# A helical minibinder on the sheet of a bacterial BLUF domain

The binder covers an exposed face of the β-sheet in a bacterial BLUF domain-containing protein. Nonpolar side chains line the middle of this face, with polar and charged groups around its rim.

Target sequence: MNPVTIIYASSAVTRMTDHQLADILRVSVKNNQRDNITGILVYKEGNFMQVLEGDEDMVGKTHAKILADPRHKGVITLIRKPIKNRVFNTWAMGFKNADKLSIDEKKHCSDFLDRPLTDDKYVKDPSIAIRLLLTFNNSIR

Starting binder, 74 residues: GKLTPEQQQFVDLVDDIFEAAFKQIKKNRNDPEKVRILAAALRMLVGDLPYPPAIRKEILKKREETRAKYLGNE

Modelled complex:
Amino acid sequence: MNPVTIIYASSAVTRMTDHQLADILRVSVKNNQRDNITGILVYKEGNFMQVLEGDEDMVGKTHAKILADPRHKGVITLIRKPIKNRVFNTWAMGFKNADKLSIDEKKHCSDFLDRPLTDDKYVKDPSIAIRLLLTFNNSIR
Amino acid sequence: GKLTPEQQQFVDLVDDIFEAAFKQIKKNRNDPEKVRILAAALRMLVGDLPYPPAIRKEILKKREETRAKYLGNE
């Protein structure tokens, strides 16, 4: 059975602190690992963009919880479709705070970001998610 | 240069996001908050990705082609 991807954009209700982002990430990584969901969450200047990949039923349930989450508003689903292969296959949830990247967020991501995306061809790839995770991996060494 | 299958899959995803975002900007053109959210998503996708110059140029060209497809007559 092919995985499904859901991609959405939204606005944080208030600007997020580093602690709030770390809490979101910690819970997301735990839940996504349990549910075999992979993806990435990008935050910049009060805006979110997130990619979710996984079983249709599990991703759909997670997306519904996200739609109901009071920490953001204006959720716009950009993509919901089957995919042939996952893009973020080894990551329960990658994360990028384009404003900055806190030590606590690195800590919460490290168990999932220790996976090997260190191949030089991926380092030169034009992917924010790949660059962010390689930066985390290198800074943790 | 030639993209790996993984790079091509990611570029295809970026193209799909452009299509969805501009289509929704057209649909929601009278909703400034939705347009702002969609514009921010487009900026995160293009402005924050550290692409090699040739790939960035291709991505920006595709963004403009897709913008013109949905918004070029407005």
């Amino acid at each position: 059975m092919n995985p499904v991807t859901i991609i959405y954009a939204s606005s944080a209700v208030t600007r997020m602190t580093d602690h709030q982002l770390a809490d979101i990430l910690r819970v997301s990584v735990k839940n996504n690992q349990r549910d075999n969901i992979t993806g990435i969450l990008v935050y910049k200047e009060g805006n979110f963009m997130q990619v979710l990949e996984g079983d249709e039923d599990m991703v759909g349930k997670t997306h519904a919880k996200i739609l109901a989450d009071p920490r953001h508003k204006g959720v716009i689903t950009l993509i919901r479709k089957p995919i042939k292969n996952r893009v973020f296959n080894t990551w329960a949830m990658g994360f990028k705070n384009a404003d900055k990247l806190s030590i606590d967020e690195k800590k919460h991501c490290s168990d999932f970001l220790d996976r090997p995306l260190t191949d030089d061809k991926y380092v030169k790839d034009p992917s924010i998610a790949i660059r962010l995770l390689l930066t985390f991996n290198n800074s943790i060494r | 240069g030639k993209l790996t299958p993984e790079q091509q899959q990611f570029v295809d995803l970026v193209d799909d996001i452009f299509e969805a975002a501009f289509k929704q900007i057209k649909k929601n053109r009278n909703d400034p908050e939705k347009v702002r959210i969609l514009a921010a998503a487009l900026r995160m996708l293009v402005g924050d990705l550290p692409y090699p110059p040739a790939i960035r140029k291709e991505i920006l060209k595709k963004r403009e082609e897709t913008r013109a497809k949905y918004l070029g007559n407005e």

The binder's first helix lies over target residues I7, L78, K81 and V87, and its second runs from I76 toward K44. All structures here are computed, and every judgment of binding rests on prediction rather than measurement. Edits always refer to the binder, and each trial is compared with the working design, the best one so far.

## Trial 1: L13M/I37Y

L13M/I37Y is predicted to destabilize the complex. In helix 1, methionine keeps leucine's contact with target I7 and also reaches V51, V87 and F88. In helix 2, isoleucine nestles against target A9, S10, S11, G74 and I76, whereas tyrosine loses A9 and S10. The ring may fit poorly there, but the binder also shifts, and neither edit is tested alone.

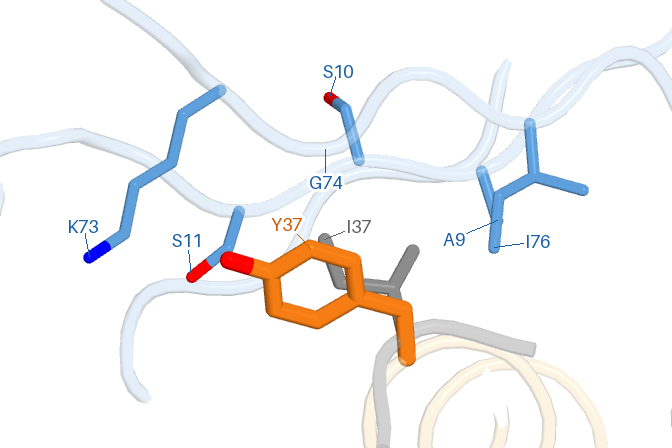
I37Y beside target A9, S10, S11, G74 and I76, with the old side chain gray, the new one orange and target residues blue. Each close-up shows one of several predicted models, with close polar atoms joined by dashes; the discussion ignores those that don't recur across predictions.

## Trial 2: D48E/P50L

With D48E/P50L, predicted stability is essentially unchanged. The longer acid at the end of helix 2 loses the salt bridge to target K44, and loop position 50 has no lasting contact as either residue. The binder moves, and the bridge appears dispensable in this setting.

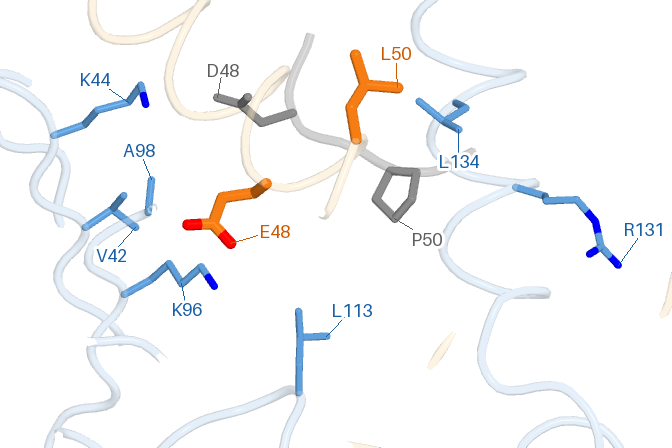
D48E/P50L with nearby target residues, including V42, K44 and R131.

## Trial 3: I37E

I37E is predicted to destabilize the complex severely. No reliable binding arrangement emerges, so new contacts cannot be read. A likely cause is the cost of stripping water from a carboxylate where isoleucine lay against target A9, G74 and I76.

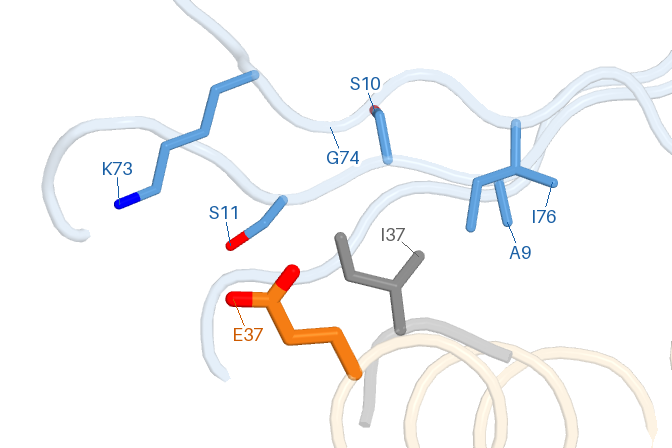
I37E laid onto the earlier design's pose, near target A9, S11, G74 and I76.

## Trial 4: K34E/Y51F

K34E/Y51F leaves the modelled complex about as stable as before. Position 34 in helix 2 touches target I76 with either charge, presumably through its aliphatic stem. In the loop, phenylalanine finds target R131 where tyrosine had no regular partner, while the shifted binder loses its bridge from D48 to target K44.

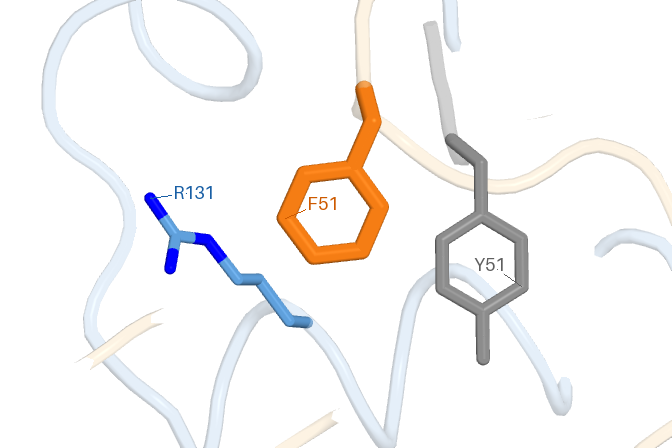
Y51F beside target R131, with the old binder laid onto the new pose.

## Trial 5: A21W

A21W makes little difference to predicted stability. Despite its size, tryptophan only grazes target L78 from helix 1, as alanine did. The binder resettles, gaining contacts with target I79, K73 and F112 but losing the hydrogen bond from its Q24 to the backbone of target T77.

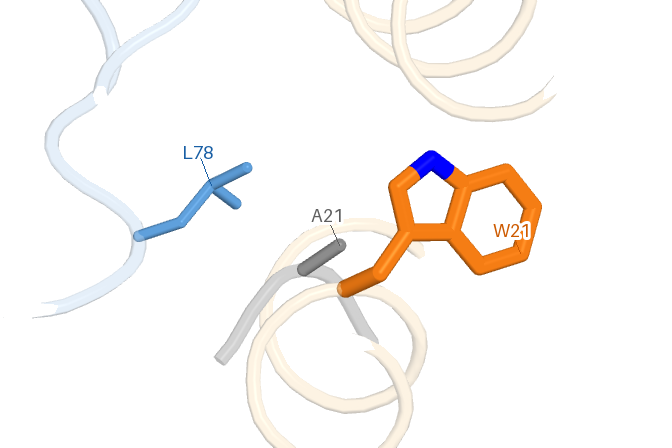
A21W beside target L78.

## Trial 6: F10L/A40F

The pair F10L/A40F is expected to destabilize the complex. Position 10 in helix 1 trades a glancing contact with target V87 for one with R131. In helix 2, phenylalanine keeps alanine's contact with target N47 and adds F136. The binder shifts, and these added contacts do not explain the loss.

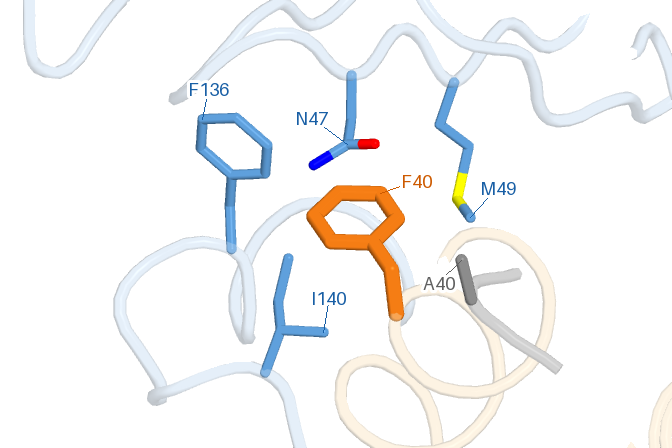
A40F among target N47, M49, F136 and I140.

## Trial 7: F10I/I55L

Predicted stability holds steady under F10I/I55L. Isoleucine rests on target L133 instead of brushing V87, and position 55 in helix 3 stays uninvolved. As the binder moves, its M44 gains target Y43 and its D48 gains A98, without net benefit.

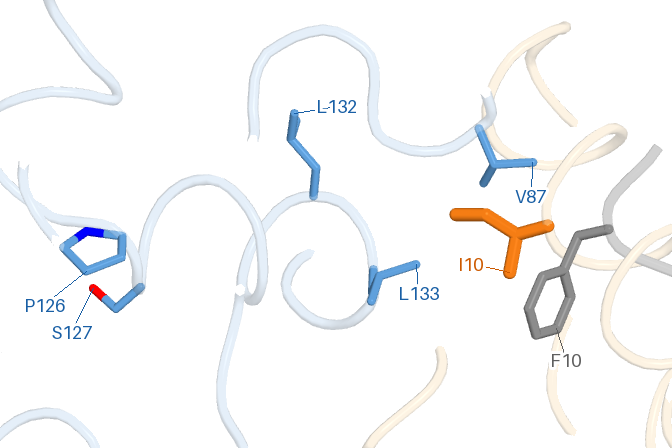
F10I with target V87, L132 and L133 nearby.

## Trial 8: L38Y

L38Y is predicted to destabilize the complex greatly. Leucine in helix 2 lies against target I76, and with tyrosine the binder has no dependable placement. The larger, polar-tipped ring probably cannot be accommodated between helix and sheet.

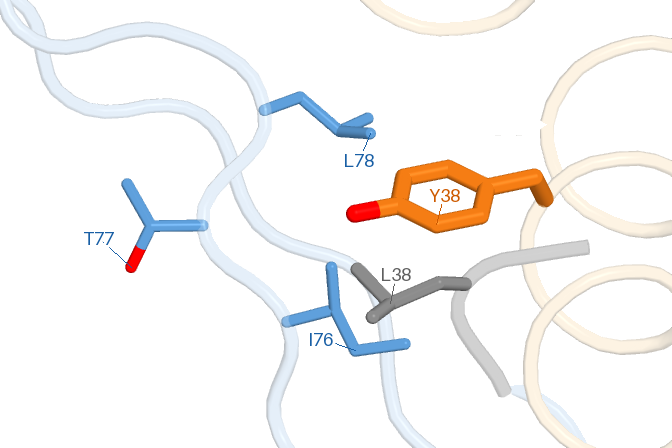
L38Y near target I76, T77 and L78.

## Trial 9: E64D

E64D is predicted to stabilize the complex, and it enters the working design. Neither acid holds a consistent target contact from this site in helix 3. The binder does shift, but the contacts offer no explanation for the gain.

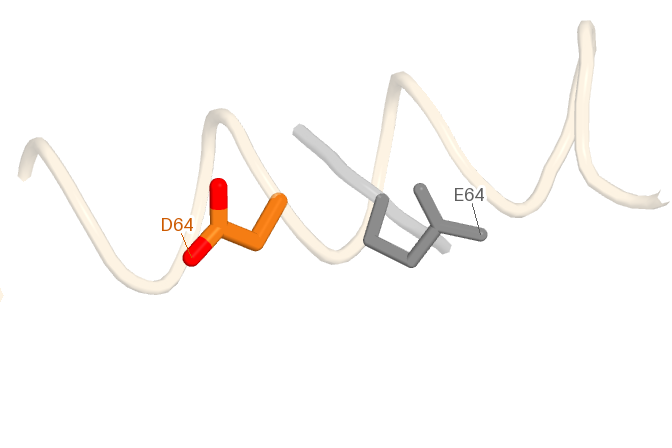
E64D, with no target residue close enough to be drawn.

## Trial 10: E33K/K34R

E33K/K34R has no appreciable effect on computed stability. Position 33 in helix 2 gives up a marginal contact with target K73, while arginine takes over lysine's contact with I76. Position 34 has now accepted both glutamate and arginine, suggesting that its charge matters little.

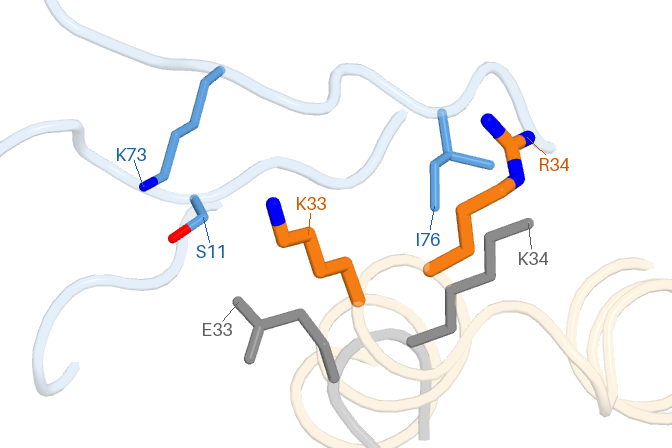
E33K/K34R near target S11, K73 and I76.

## Trial 11: I17G/L45D

A large destabilization is predicted for I17G/L45D. Binder I17 covers target I7 and binder L45 covers M49, and the variant finds no convincing way to dock. Glycine removes a nonpolar side chain and tends to loosen helices, while aspartate brings charge to a nonpolar contact. Either could be responsible.

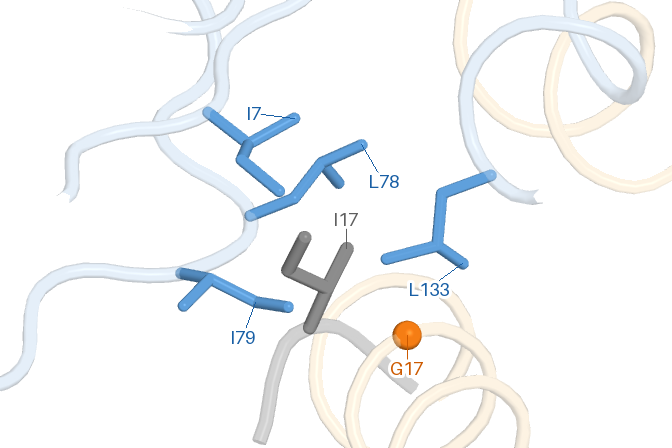
I17G near target I7, L78, I79 and L133.

## Trial 12: R43K

R43K is neutral for predicted stability. Both residues are positive, and neither engages the target persistently from this helix 2 site. Binder P50 picks up a contact with target L133, to no evident advantage.

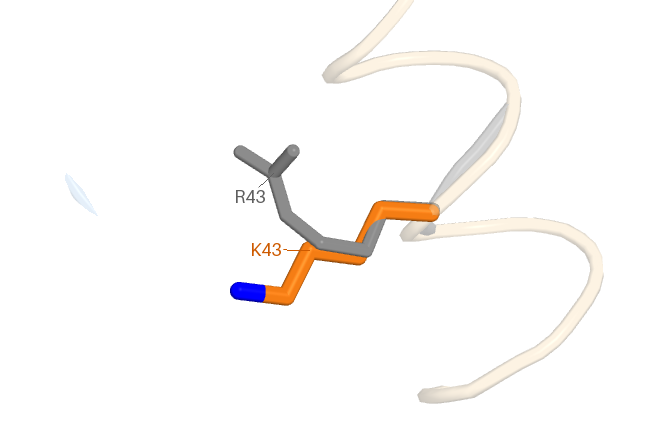
R43K, with no target residue near enough to appear.

## Trial 13: F10V/L45F

F10V/L45F destabilizes the complex in the prediction. In the working design, binder F10 now sits against target V87 and F88, whereas valine scarcely reaches V87. Position 45 keeps target M49. Lost nonpolar coverage or crowding by the new ring could account for the result, which comes with a change of pose.

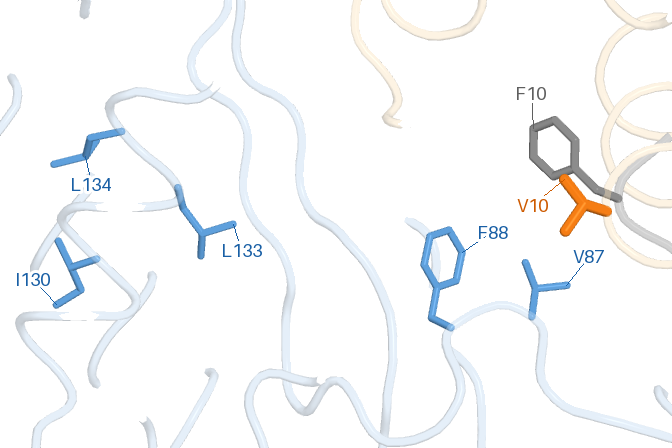
F10V near target V87, F88, I130 and L133.

## Trial 14: L60I/R63Y

Together, L60I/R63Y are predicted to stabilize the complex, and both join E64D in the working design. Neither helix 3 position had a stable partner before. Now isoleucine lies against target I140 and R141, and tyrosine hydrogen-bonds to the backbone of L133.

The repositioned binder also gains a hydrogen bond from its Q9 to the backbone of target R86, while its M44 lets go of target F48. Engaging the target's C-terminal segment plausibly supplies the gain, though the credit cannot be divided between the edits.

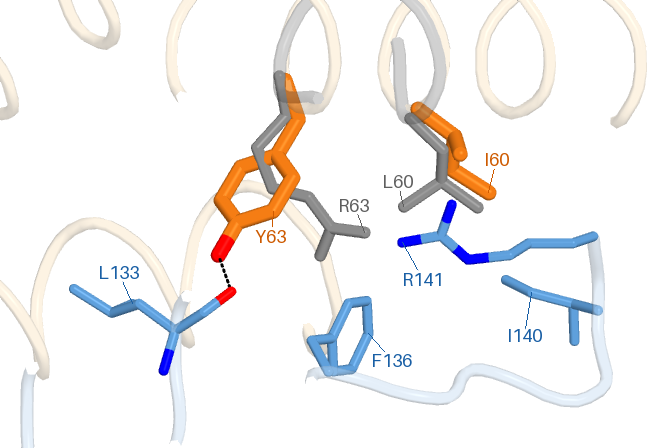
L60I/R63Y near target L133, F136, I140 and R141, with the old binder laid onto the new pose.

## Trial 15: M44Q/R56I

M44Q/R56I is predicted to destabilize the complex sharply. Methionine in helix 2 lies across target V42, K44 and N47. Glutamine keeps V42 and K44 and hydrogen-bonds to the backbone of N47, while position 56 in helix 3 loses a faint contact with I140. The new bond may not repay the burial of a polar amide, although R56I and the altered pose could also contribute.

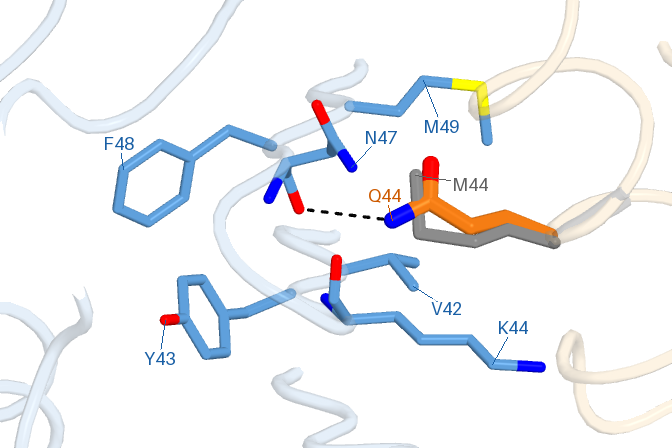
M44Q among target V42, K44, N47 and M49, with the old binder laid onto the new pose.

## Trial 16: I37R

For I37R, the prediction is a less stable complex. Arginine keeps target S10, G74 and I76 and hydrogen-bonds to S11, but loses A9. Its long stem may partly imitate isoleucine, which would explain a milder penalty than glutamate's. All the replacements tried here are consistent with a preference for a compact nonpolar side chain.

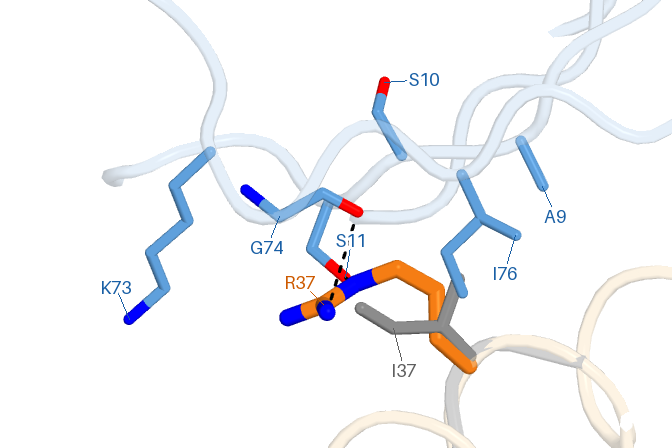
I37R near target A9, S10, S11, G74 and I76, with the old binder laid onto the new pose.

## Trial 17: D48R

Reversing the charge with D48R is expected to destabilize the complex. The salt bridge to target K44 disappears, and arginine merely skims R141. The binder shifts: its F10 leaves target V87 and F88, and its M44 exchanges target K44 for M49. Because earlier variants lost this bridge harmlessly, repulsion from K44 or the wider rearrangement is the likelier cause.

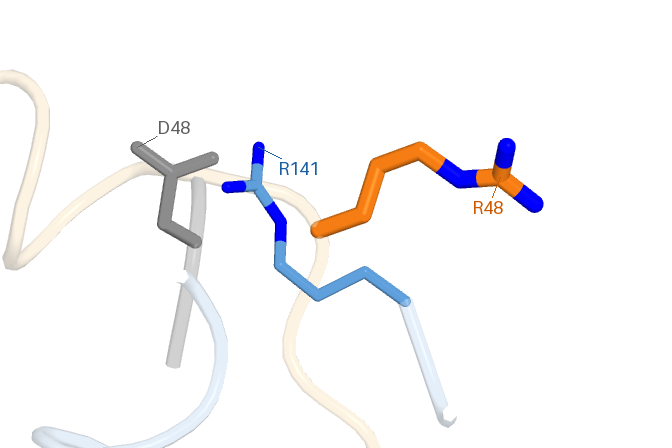
D48R beside target R141, with the old binder laid onto the new pose.

## Trial 18: D16L/I60L

D16L/I60L is computed to destabilize the complex. In helix 1, leucine replaces a salt bridge to target K81 with packing against I79 and K81. Restoring leucine at position 60 forfeits target I140 and R141. Either loss could matter, so the working design's D16 and I60 are supported only jointly.

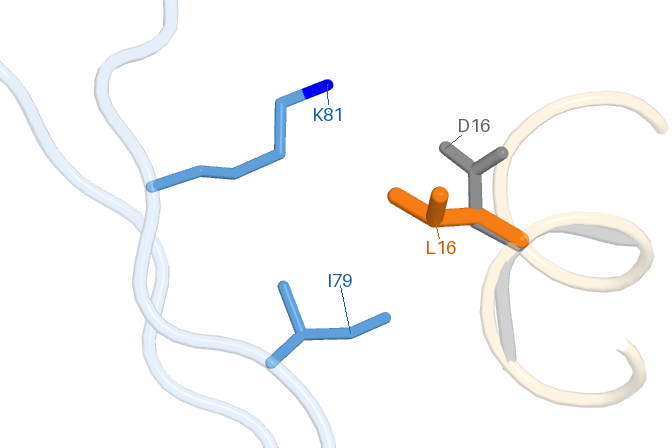
D16L beside target I79 and K81, with the old binder laid onto the new pose.

## The resulting design

The best design carries L60I/R63Y/E64D, all in helix 3, and is predicted to form a much more stable complex than the starting binder.

Final sequence: GKLTPEQQQFVDLVDDIFEAAFKQIKKNRNDPEKVRILAAALRMLVGDLPYPPAIRKEIIKKYDETRAKYLGNE

In its confidently modelled interface, binder D64 forms a salt bridge with target R141, a contact absent when that edit first appeared. Binder R67 hydrogen-bonds to the backbone of target L134, though it also lies near the like-charged R141.

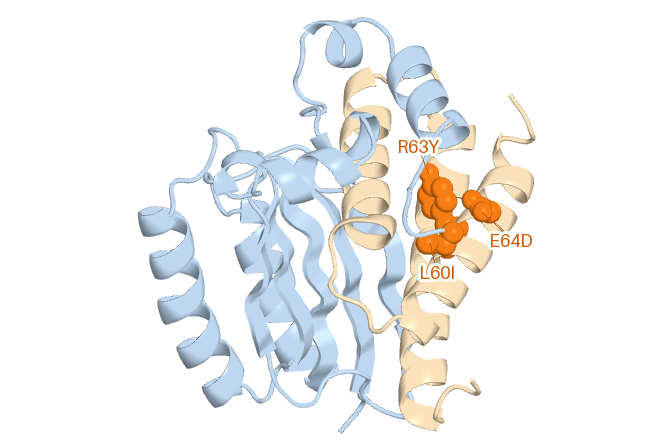
The whole final complex, with the target pale blue, the binder pale orange and side chains that differ from the start as orange spheres.

## What this target wants from a binder

The predictions favor well-fitted nonpolar side chains over the sheet. The clearest cases are binder I37 against target A9, G74 and I76, and binder L38 against I76. Paired edits also support I17 on target I7, M44 on V42, and L45 on M49.

Toward the rim, they favor I60 and Y63 together against the target's C-terminal segment, aspartate at position 64, and, less certainly, D16 opposite target K81. Binder positions 21, 33, 34 and 43 tolerate the changes tried.

The predictions argue against charge at position 37, tyrosine at 38 and arginine at 48, and more tentatively against polar replacements at 44 and 45. An added hydrogen bond or a larger side chain does not by itself improve the modelled complex.